# Nanobody substitutions against an NHLP leader peptide family natural product

The target was an NHLP leader peptide family natural product from a Nitrospinota bacterium.

Target sequence: MDETKKVELDAKWKKVAVQAVTSEEFKRRLVDDPITVLGQHGLTVPEKTEVKILSGKDFKIQLPPNPPPELEKVANWWQRRLDMIREFGKEEKVGPNSVIPEADEGV

Starting nanobody (both chains numbered sequentially): EVQLVESGGGLVQTGDSLRLSCAASGSISDVLYMAWFRQAPGKQRELVARVIINGREFYADFAKVRFTISRDTAKQTVYLQMSSLRPEDTAVYYCAVATVDDKYWGQGTQVTVSS

Backbone model:
Amino acid sequence: MDETKKVELDAKWKKVAVQAVTSEEFKRRLVDDPITVLGQHGLTVPEKTEVKILSGKDFKIQLPPNPPPELEKVANWWQRRLDMIREFGKEEKVGPNSVIPEADEGV
Amino acid sequence: EVQLVESGGGLVQTGDSLRLSCAASGSISDVLYMAWFRQAPGKQRELVARVIINGREFYADFAKVRFTISRDTAKQTVYLQMSSLRPEDTAVYYCAVATVDDKYWGQGTQVTVSS
């Protein structure tokens, strides 16, 4: 991923991330349908990739066979952001004395 | 690079108060929120309180009355004031900082509340 493209993606993501923590309504929309909401902010998944949705709204970027290194870098950037959105949803859904499903908890 | 260090935990009696502190050891930019979580033996980690970038505070139901989150942005430090402690508050308390790029966790500080 070249530096110019990364700067553009990071700037768009930062606006989304700030809005997600300051607006509960926006956060819910983002968590429920991240592809649509990100697209509304100028963030569309790379061409030649697919989005696979696993249980618990776990969005995975699927690469074609033998992907170019630049495509891999952009897909990795996207995967990290989709993972962060999922984490926002986990925190919102945990209430007092609630038991959450087993999942990797980063440390 | 960035480490979060919790302090202030310990063994106390029912009804006591404790103040937890969590300080970042490195420079953190683009902070979205700072938070406290806790994990009791055999239970899942749960949110206690969160303070977001605009200063708004959020509390779990069990914490709304008895606990207060606060921050000192100049010191990159977040606090949890716990009052009227009960045995069910016994847990390891973890601080967390979320930025636009990443989420950091502390190692945790033990709080034990005896009868």

All structures and binding changes were computed, and none was measured experimentally.

1. The first trial changed the binder's L to V at position 32 (CDR1), T to L at 99 and K to F at 103 (both CDR3). Predicted binding fell sharply, and the starting design remained the incumbent. L32 had rested against target A17, V18 and V21, T99 had grazed target M84, and K103 had formed a salt bridge with target E91. The variant could not be placed reliably, so the cause was uncertain.

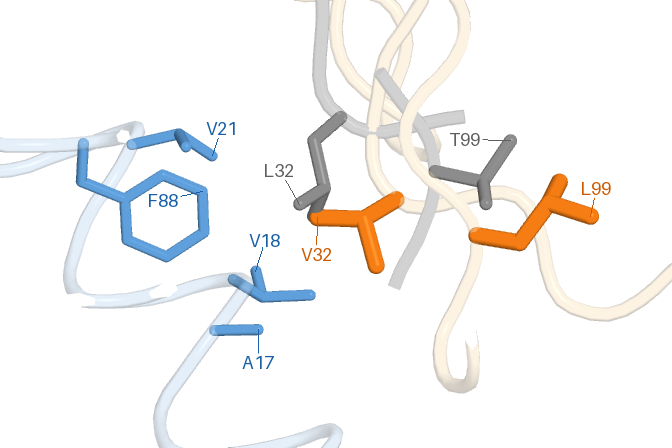
L to V at 32 and T to L at 99 near target A17, V18, V21 and F88, with old side chains gray, new ones orange and target residues blue. The close-ups each come from a single predicted structure, whose polar contacts are dashed; a bond that most other predictions lack is treated as absent in the text.

2. According to the prediction, R to K at position 50 and R to Y at 56, both in CDR2, left binding about the same, and the incumbent stayed. Lysine preserved the positive charge and the salt bridge to target E91. In a shifted pose, Y56 lay against target I100, whereas R56 had only brushed target T22.

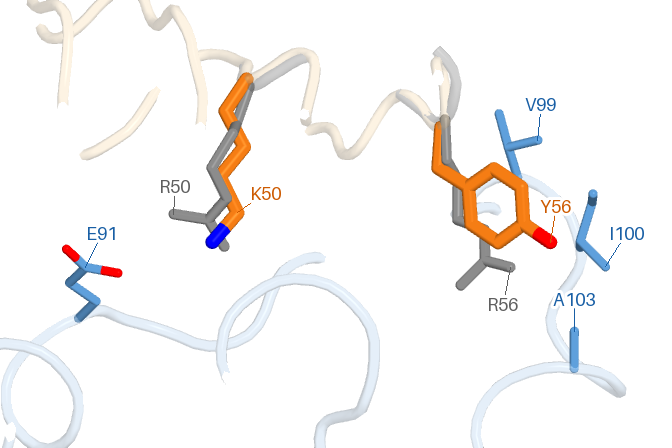
R to K at 50 and R to Y at 56 near target E91 and I100, with the old binder superposed on the new pose.

3. A variant with Y to N at position 33, I to L at 52 and D to E at 101 was predicted to bind more weakly than the incumbent and was dropped. The shorter N33 lost tyrosine's hydrogen bond to target E91, and residue 52 moved from target T22 to V21. E101 lost the salt bridge to target R81 but stayed near target D10, possibly leaving that repulsion uncompensated.

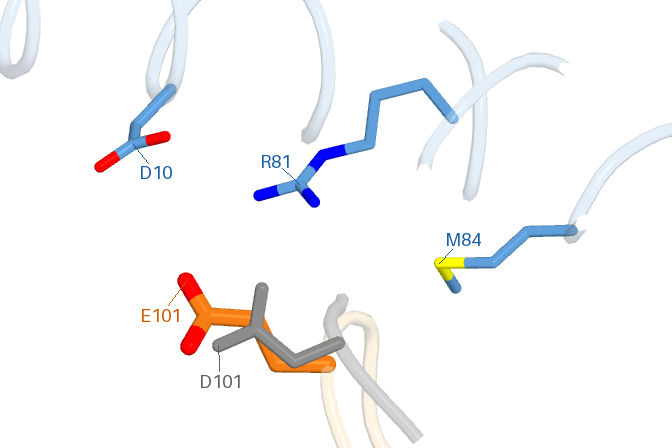
D to E at 101, with target D10, R81 and M84.

4. With F to H at position 58 (CDR2) and A to L at 98 (CDR3), the binder was predicted to hold the target more firmly and became the incumbent. Residue 58 only skimmed target E24 in either form. Leucine reached target F88, where alanine had made no lasting contact. This hydrophobic packing was a plausible source of the gain, although the substitutions were not tested separately.

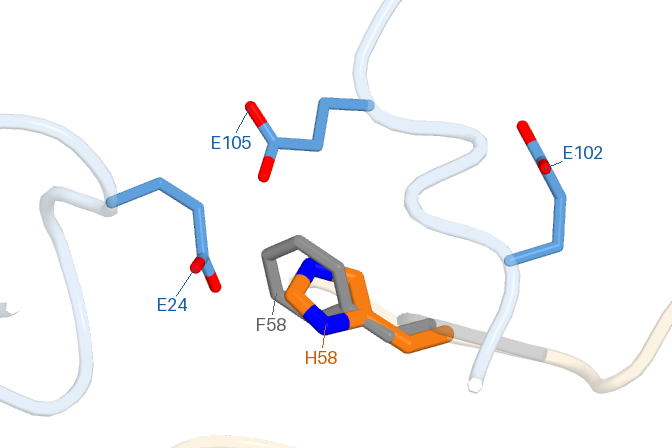
F to H at 58, with target E24, E102 and E105.

5. Modelled binding after L to W at position 98 and V to Y at 100 trailed that of the incumbent, which was retained. W98 extended from target F88 to M84 and E87, while Y100 added packing against target W13, A17 and V18. The pose moved, however, and binder D30 stopped packing against target K14. The larger rings may have displaced the binder despite touching more surface.

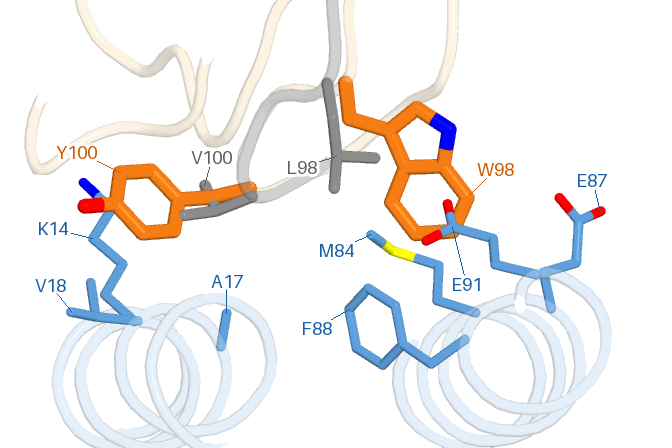
V to Y at 100 and L to W at 98, with target K14, A17, V18, M84, E87 and F88.

6. Against the incumbent, a CDR1 variant with D to F at position 30, L to D at 32 and Y to V at 33 was predicted to be a much weaker binder and was discarded. No dependable pose emerged. The substitutions removed side chains that had bonded to target K14 and E91, and put a charge where leucine had met nonpolar target A17, V18 and V21, probably a poor match.

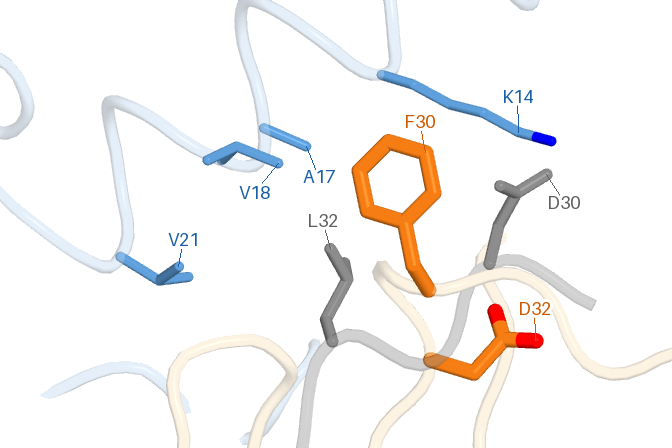
L to D at 32 and D to F at 30, with target K14, A17, V18 and V21.

7. The next trial changed D to G at position 30, L to I at 32 and Y to L at 33. Predicted binding increased, and all three were carried forward. G30 gave up the salt bridge to target K14, I32 still covered target A17 and V18, and L33 traded target E91 for V21 and V107. As the binder moved, R50 and K103 lost their salt bridges to target E91, but R50 gained a hydrogen bond to the backbone of target V21, and N54 one to target T22. A better seat on this helix may have outweighed the losses.

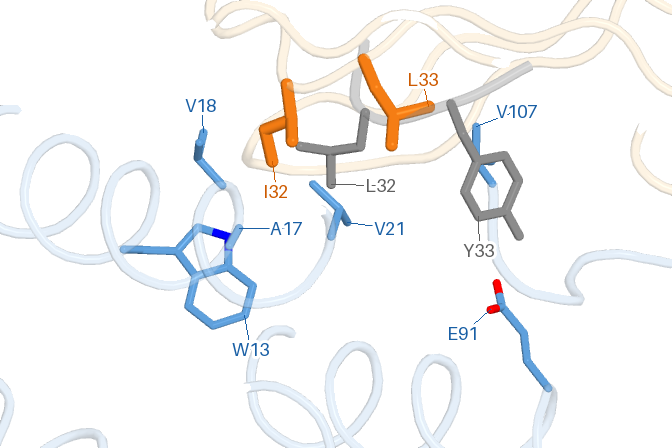
L to I at 32 and Y to L at 33, with target A17, V18, V21, E91 and V107.

8. According to the prediction, L to F at position 98 and D to E at 101 made the binder far worse at holding the target, and both were rejected. F98 still met target F88, but binder I32 slid off target A17 and V18. E101 lost aspartate's salt bridges to target K6 and R81 and its backbone hydrogen bond to target R80, yet remained near target D10. As in trial 3, matching the charge did not preserve the pairing.

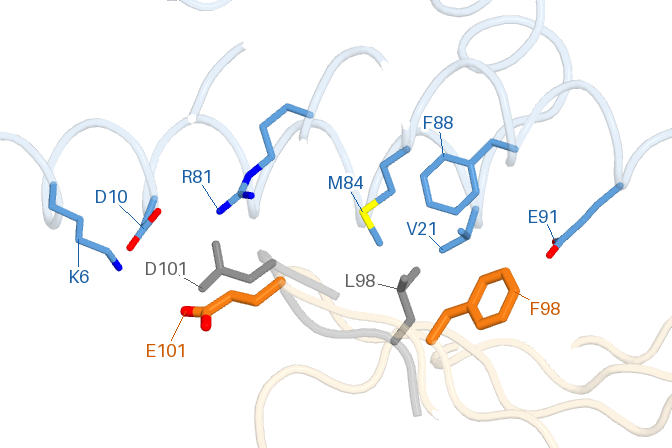
D to E at 101 and L to F at 98, with target K6, D10, R81 and F88.

9. The variant with L to Y at position 33 and D to G at 102 was computed to bind more tightly than the incumbent and replaced it. The restored tyrosine kept contact with target V21 while hydrogen bonding to target E91, and binder K103 regained its salt bridge there. G102 surrendered a salt bridge to target R80 and merely grazed target M84. Tyrosine plausibly suited a site with both nonpolar and acidic neighbours, though the glycine may also have contributed.

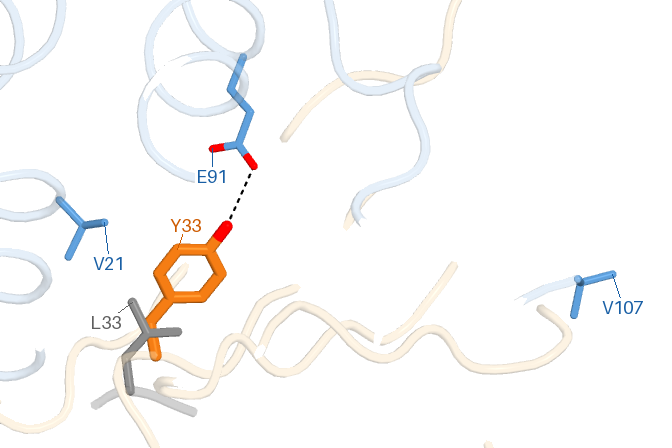
L to Y at 33, with target V21, E91 and V107.

10. With Y to K at position 33 and Y to R at 104, the binder was predicted to hold the target much less firmly, and the incumbent stood. K33 touched target V21 and formed a salt bridge with target E91, while neither residue at 104 engaged the target steadily. Binder R50 and H58 lost their contacts with target V21 and T22, respectively, which perhaps cost more than the new ion pair supplied.

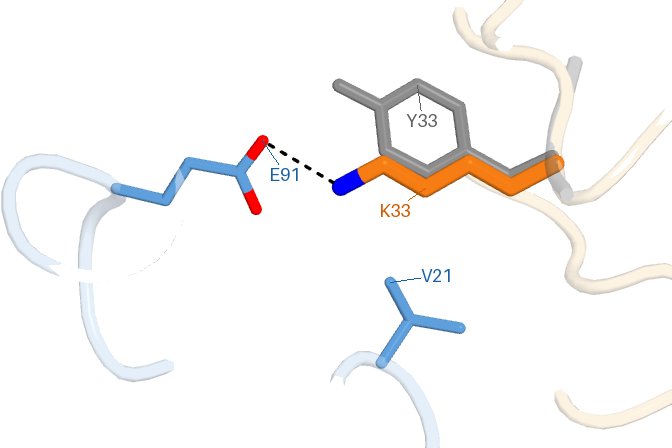
Y to K at 33 near target V21 and E91, with the old binder superposed on the new pose.

11. Predicted binding with Y to F at position 33 and L to A at 98 fell short of the incumbent's, so neither was kept. Phenylalanine still lay against target V21 but lacked the hydroxyl that bonded to target E91, and alanine no longer reached target F88. Either loss could have explained the decline.

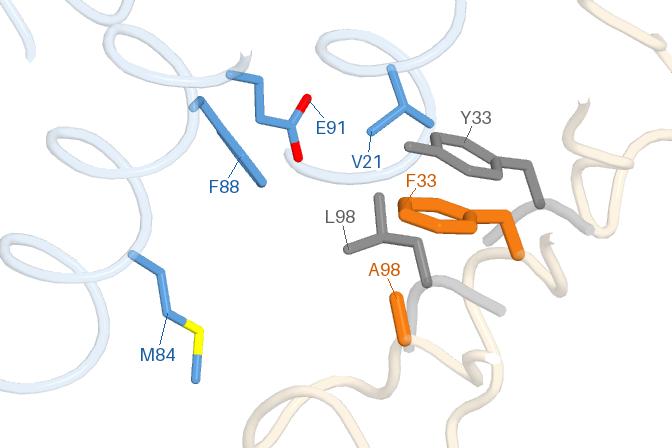
Y to F at 33 and L to A at 98, with target V21, F88 and E91.

12. Relative to the incumbent, a variant with L to M at position 98 and V to E at 100 was expected to be far weaker and was set aside. M98 maintained contact with target F88. E100 retained valine's backbone hydrogen bonds to target W13 and R81 but brought a negative charge close to target D10. Repulsion may have driven the accompanying shift, which loosened CDR2 from target V21 and T22.

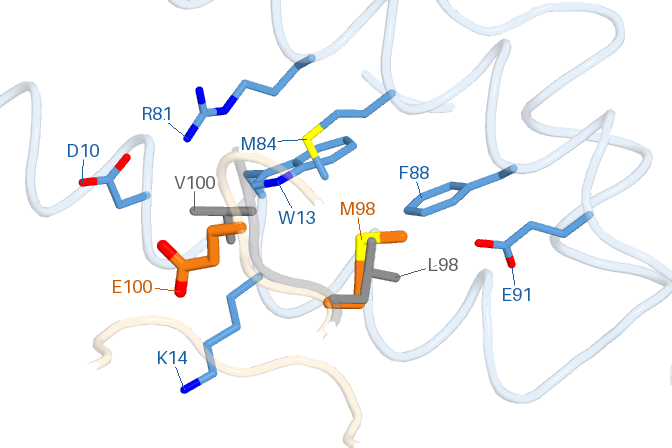
V to E at 100 and L to M at 98 near target D10, W13, R81 and F88, with the old binder superposed on the new pose.

13. Changing R to L at position 56 and H to S at 58 produced little change in predicted binding, and the incumbent stayed. R56 and H58 had both pressed against target T22, with H58 also hydrogen bonding to the backbone of target V21. L56 made only glancing contacts, and S58 met target V94 instead, suggesting that the original contacts were replaceable.

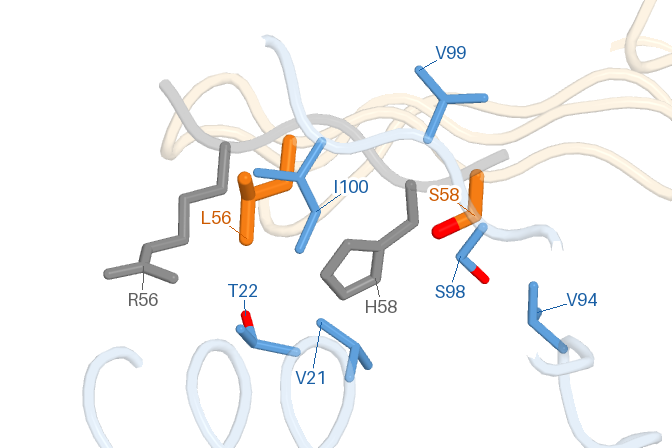
H to S at 58 and R to L at 56, with target V21, T22, V94 and I100.

14. The prediction indicated that R to G at position 56 and L to F at 98 weakened the binder's hold, and both were dropped. Glycine lost the contact with target T22, while F98 touched target M84 as well as F88. Aromatic bulk at 98 again accompanied a decline, although the added flexibility of glycine could also have mattered.

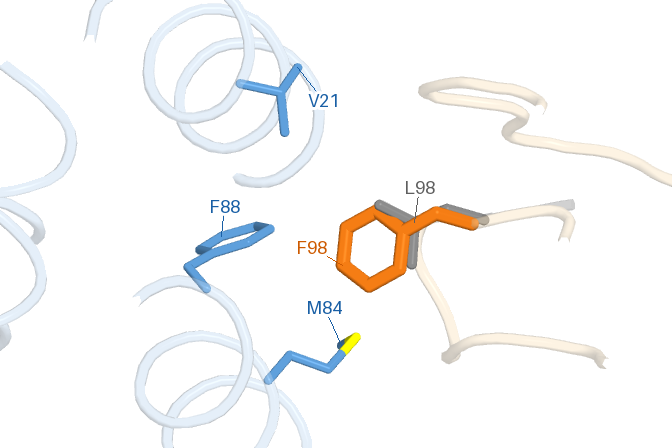
L to F at 98, with target V21, M84 and F88.

15. A variant with I to M at position 32 and Y to S at 104 was computed to bind far more weakly than the incumbent and was rejected. M32 kept target A17 but exchanged V18 for V21, and binder N54 and H58 lost contacts with target T22. Methionine may have unsettled the fit. Residue 104 had no stable target contact in either form, so the contacts could not explain any part it played.

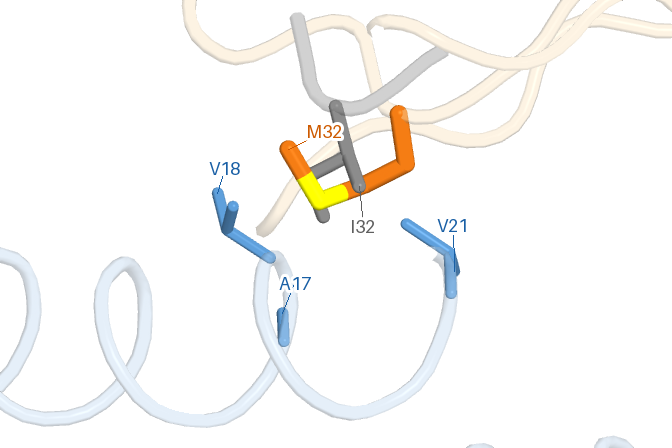
I to M at 32, with target A17, V18 and V21.

16. With Y to R at position 33, R to L at 50 and N to R at 54, the predicted hold was much weaker, and the incumbent was retained. R33 touched target V21 but made no bond to E91. L50 lost arginine's hydrogen bond to the backbone of target V21 and its salt bridge to E91, while R54 lost asparagine's contacts with target V18 and T22. Dismantling this polar network probably accounted for the fall.

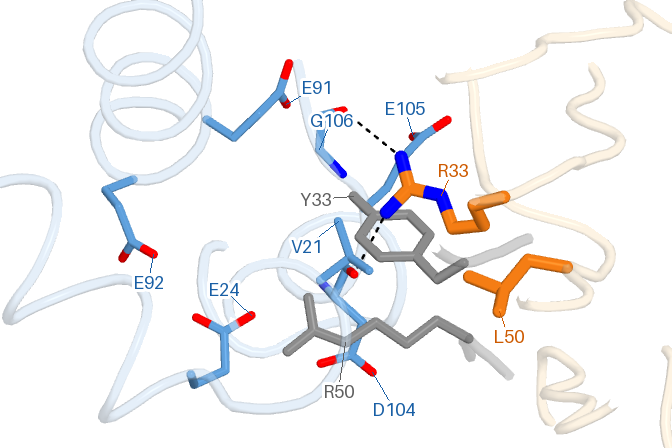
Y to R at 33 and R to L at 50, with target V21, E24 and E91.

17. Modelled binding after I to L at position 32 and H to F at 58 lagged behind the incumbent's, and neither reversion was kept. L32 added contact with target V21, but binder Y33 and R50 lost theirs. F58, whose ring cannot hydrogen bond, left target V21 and T22 for V94. Since serine had been tolerated at 58 in trial 13, the lost histidine bond alone seemed an insufficient explanation.

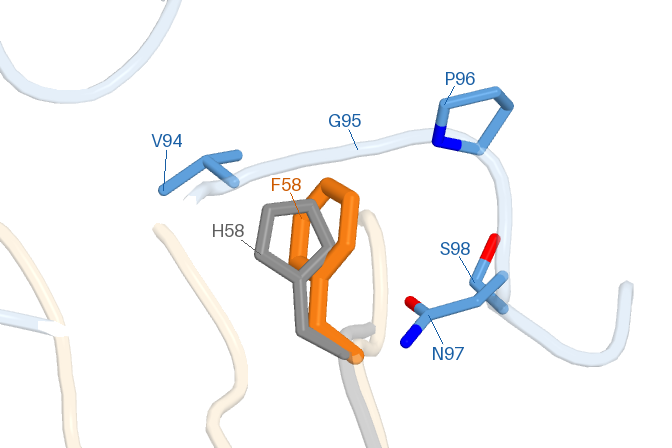
H to F at 58 near target V94 and P96, with the old binder superposed on the new pose.

The best design came from trial 9. It had a confidently modelled interface and was predicted to bind far better than the start. It carried D to G at position 30, L to I at 32, F to H at 58, A to L at 98 and D to G at 102.

Final sequence: EVQLVESGGGLVQTGDSLRLSCAASGSISGVIYMAWFRQAPGKQRELVARVIINGREHYADFAKVRFTISRDTAKQTVYLQMSSLRPEDTAVYYCAVLTVDGKYWGQGTQVTVSS

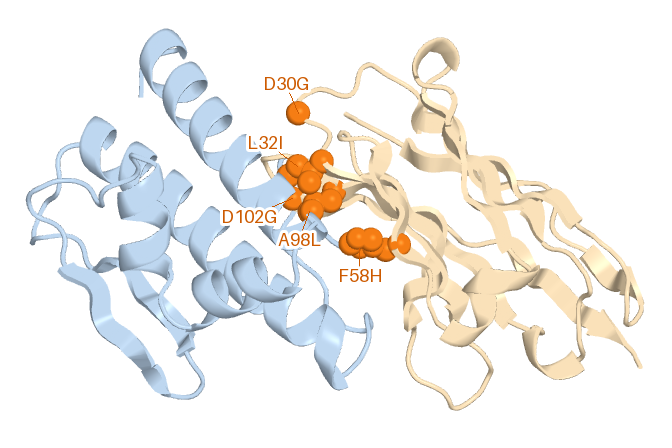
The final complex, with the target pale blue, the binder pale orange and side chains differing from the start as orange spheres.

Because substitutions were always combined, preferences at single positions remained inferences. The predictions favored branched aliphatic side chains on the target's nonpolar helical surfaces: binder I32 on A17 and V18, I52 on V21 and T22, L98 on F88, and V100 on W13 and K14. Around these they favored precise polar partners. Binder Y33 and R50 each spanned target V21 and E91, K103 also paired with target E91, N54 bonded to target T22, and the short acidic D101 paired with target R81. Binder positions 56 and 58 appeared more tolerant.

The predictions disfavored variants with aromatic bulk or alanine at binder position 98, glutamate at 100 or 101 beside target D10, a charge at 32 or 33, or shifts that pulled CDR2 broadly away from target V21 and T22.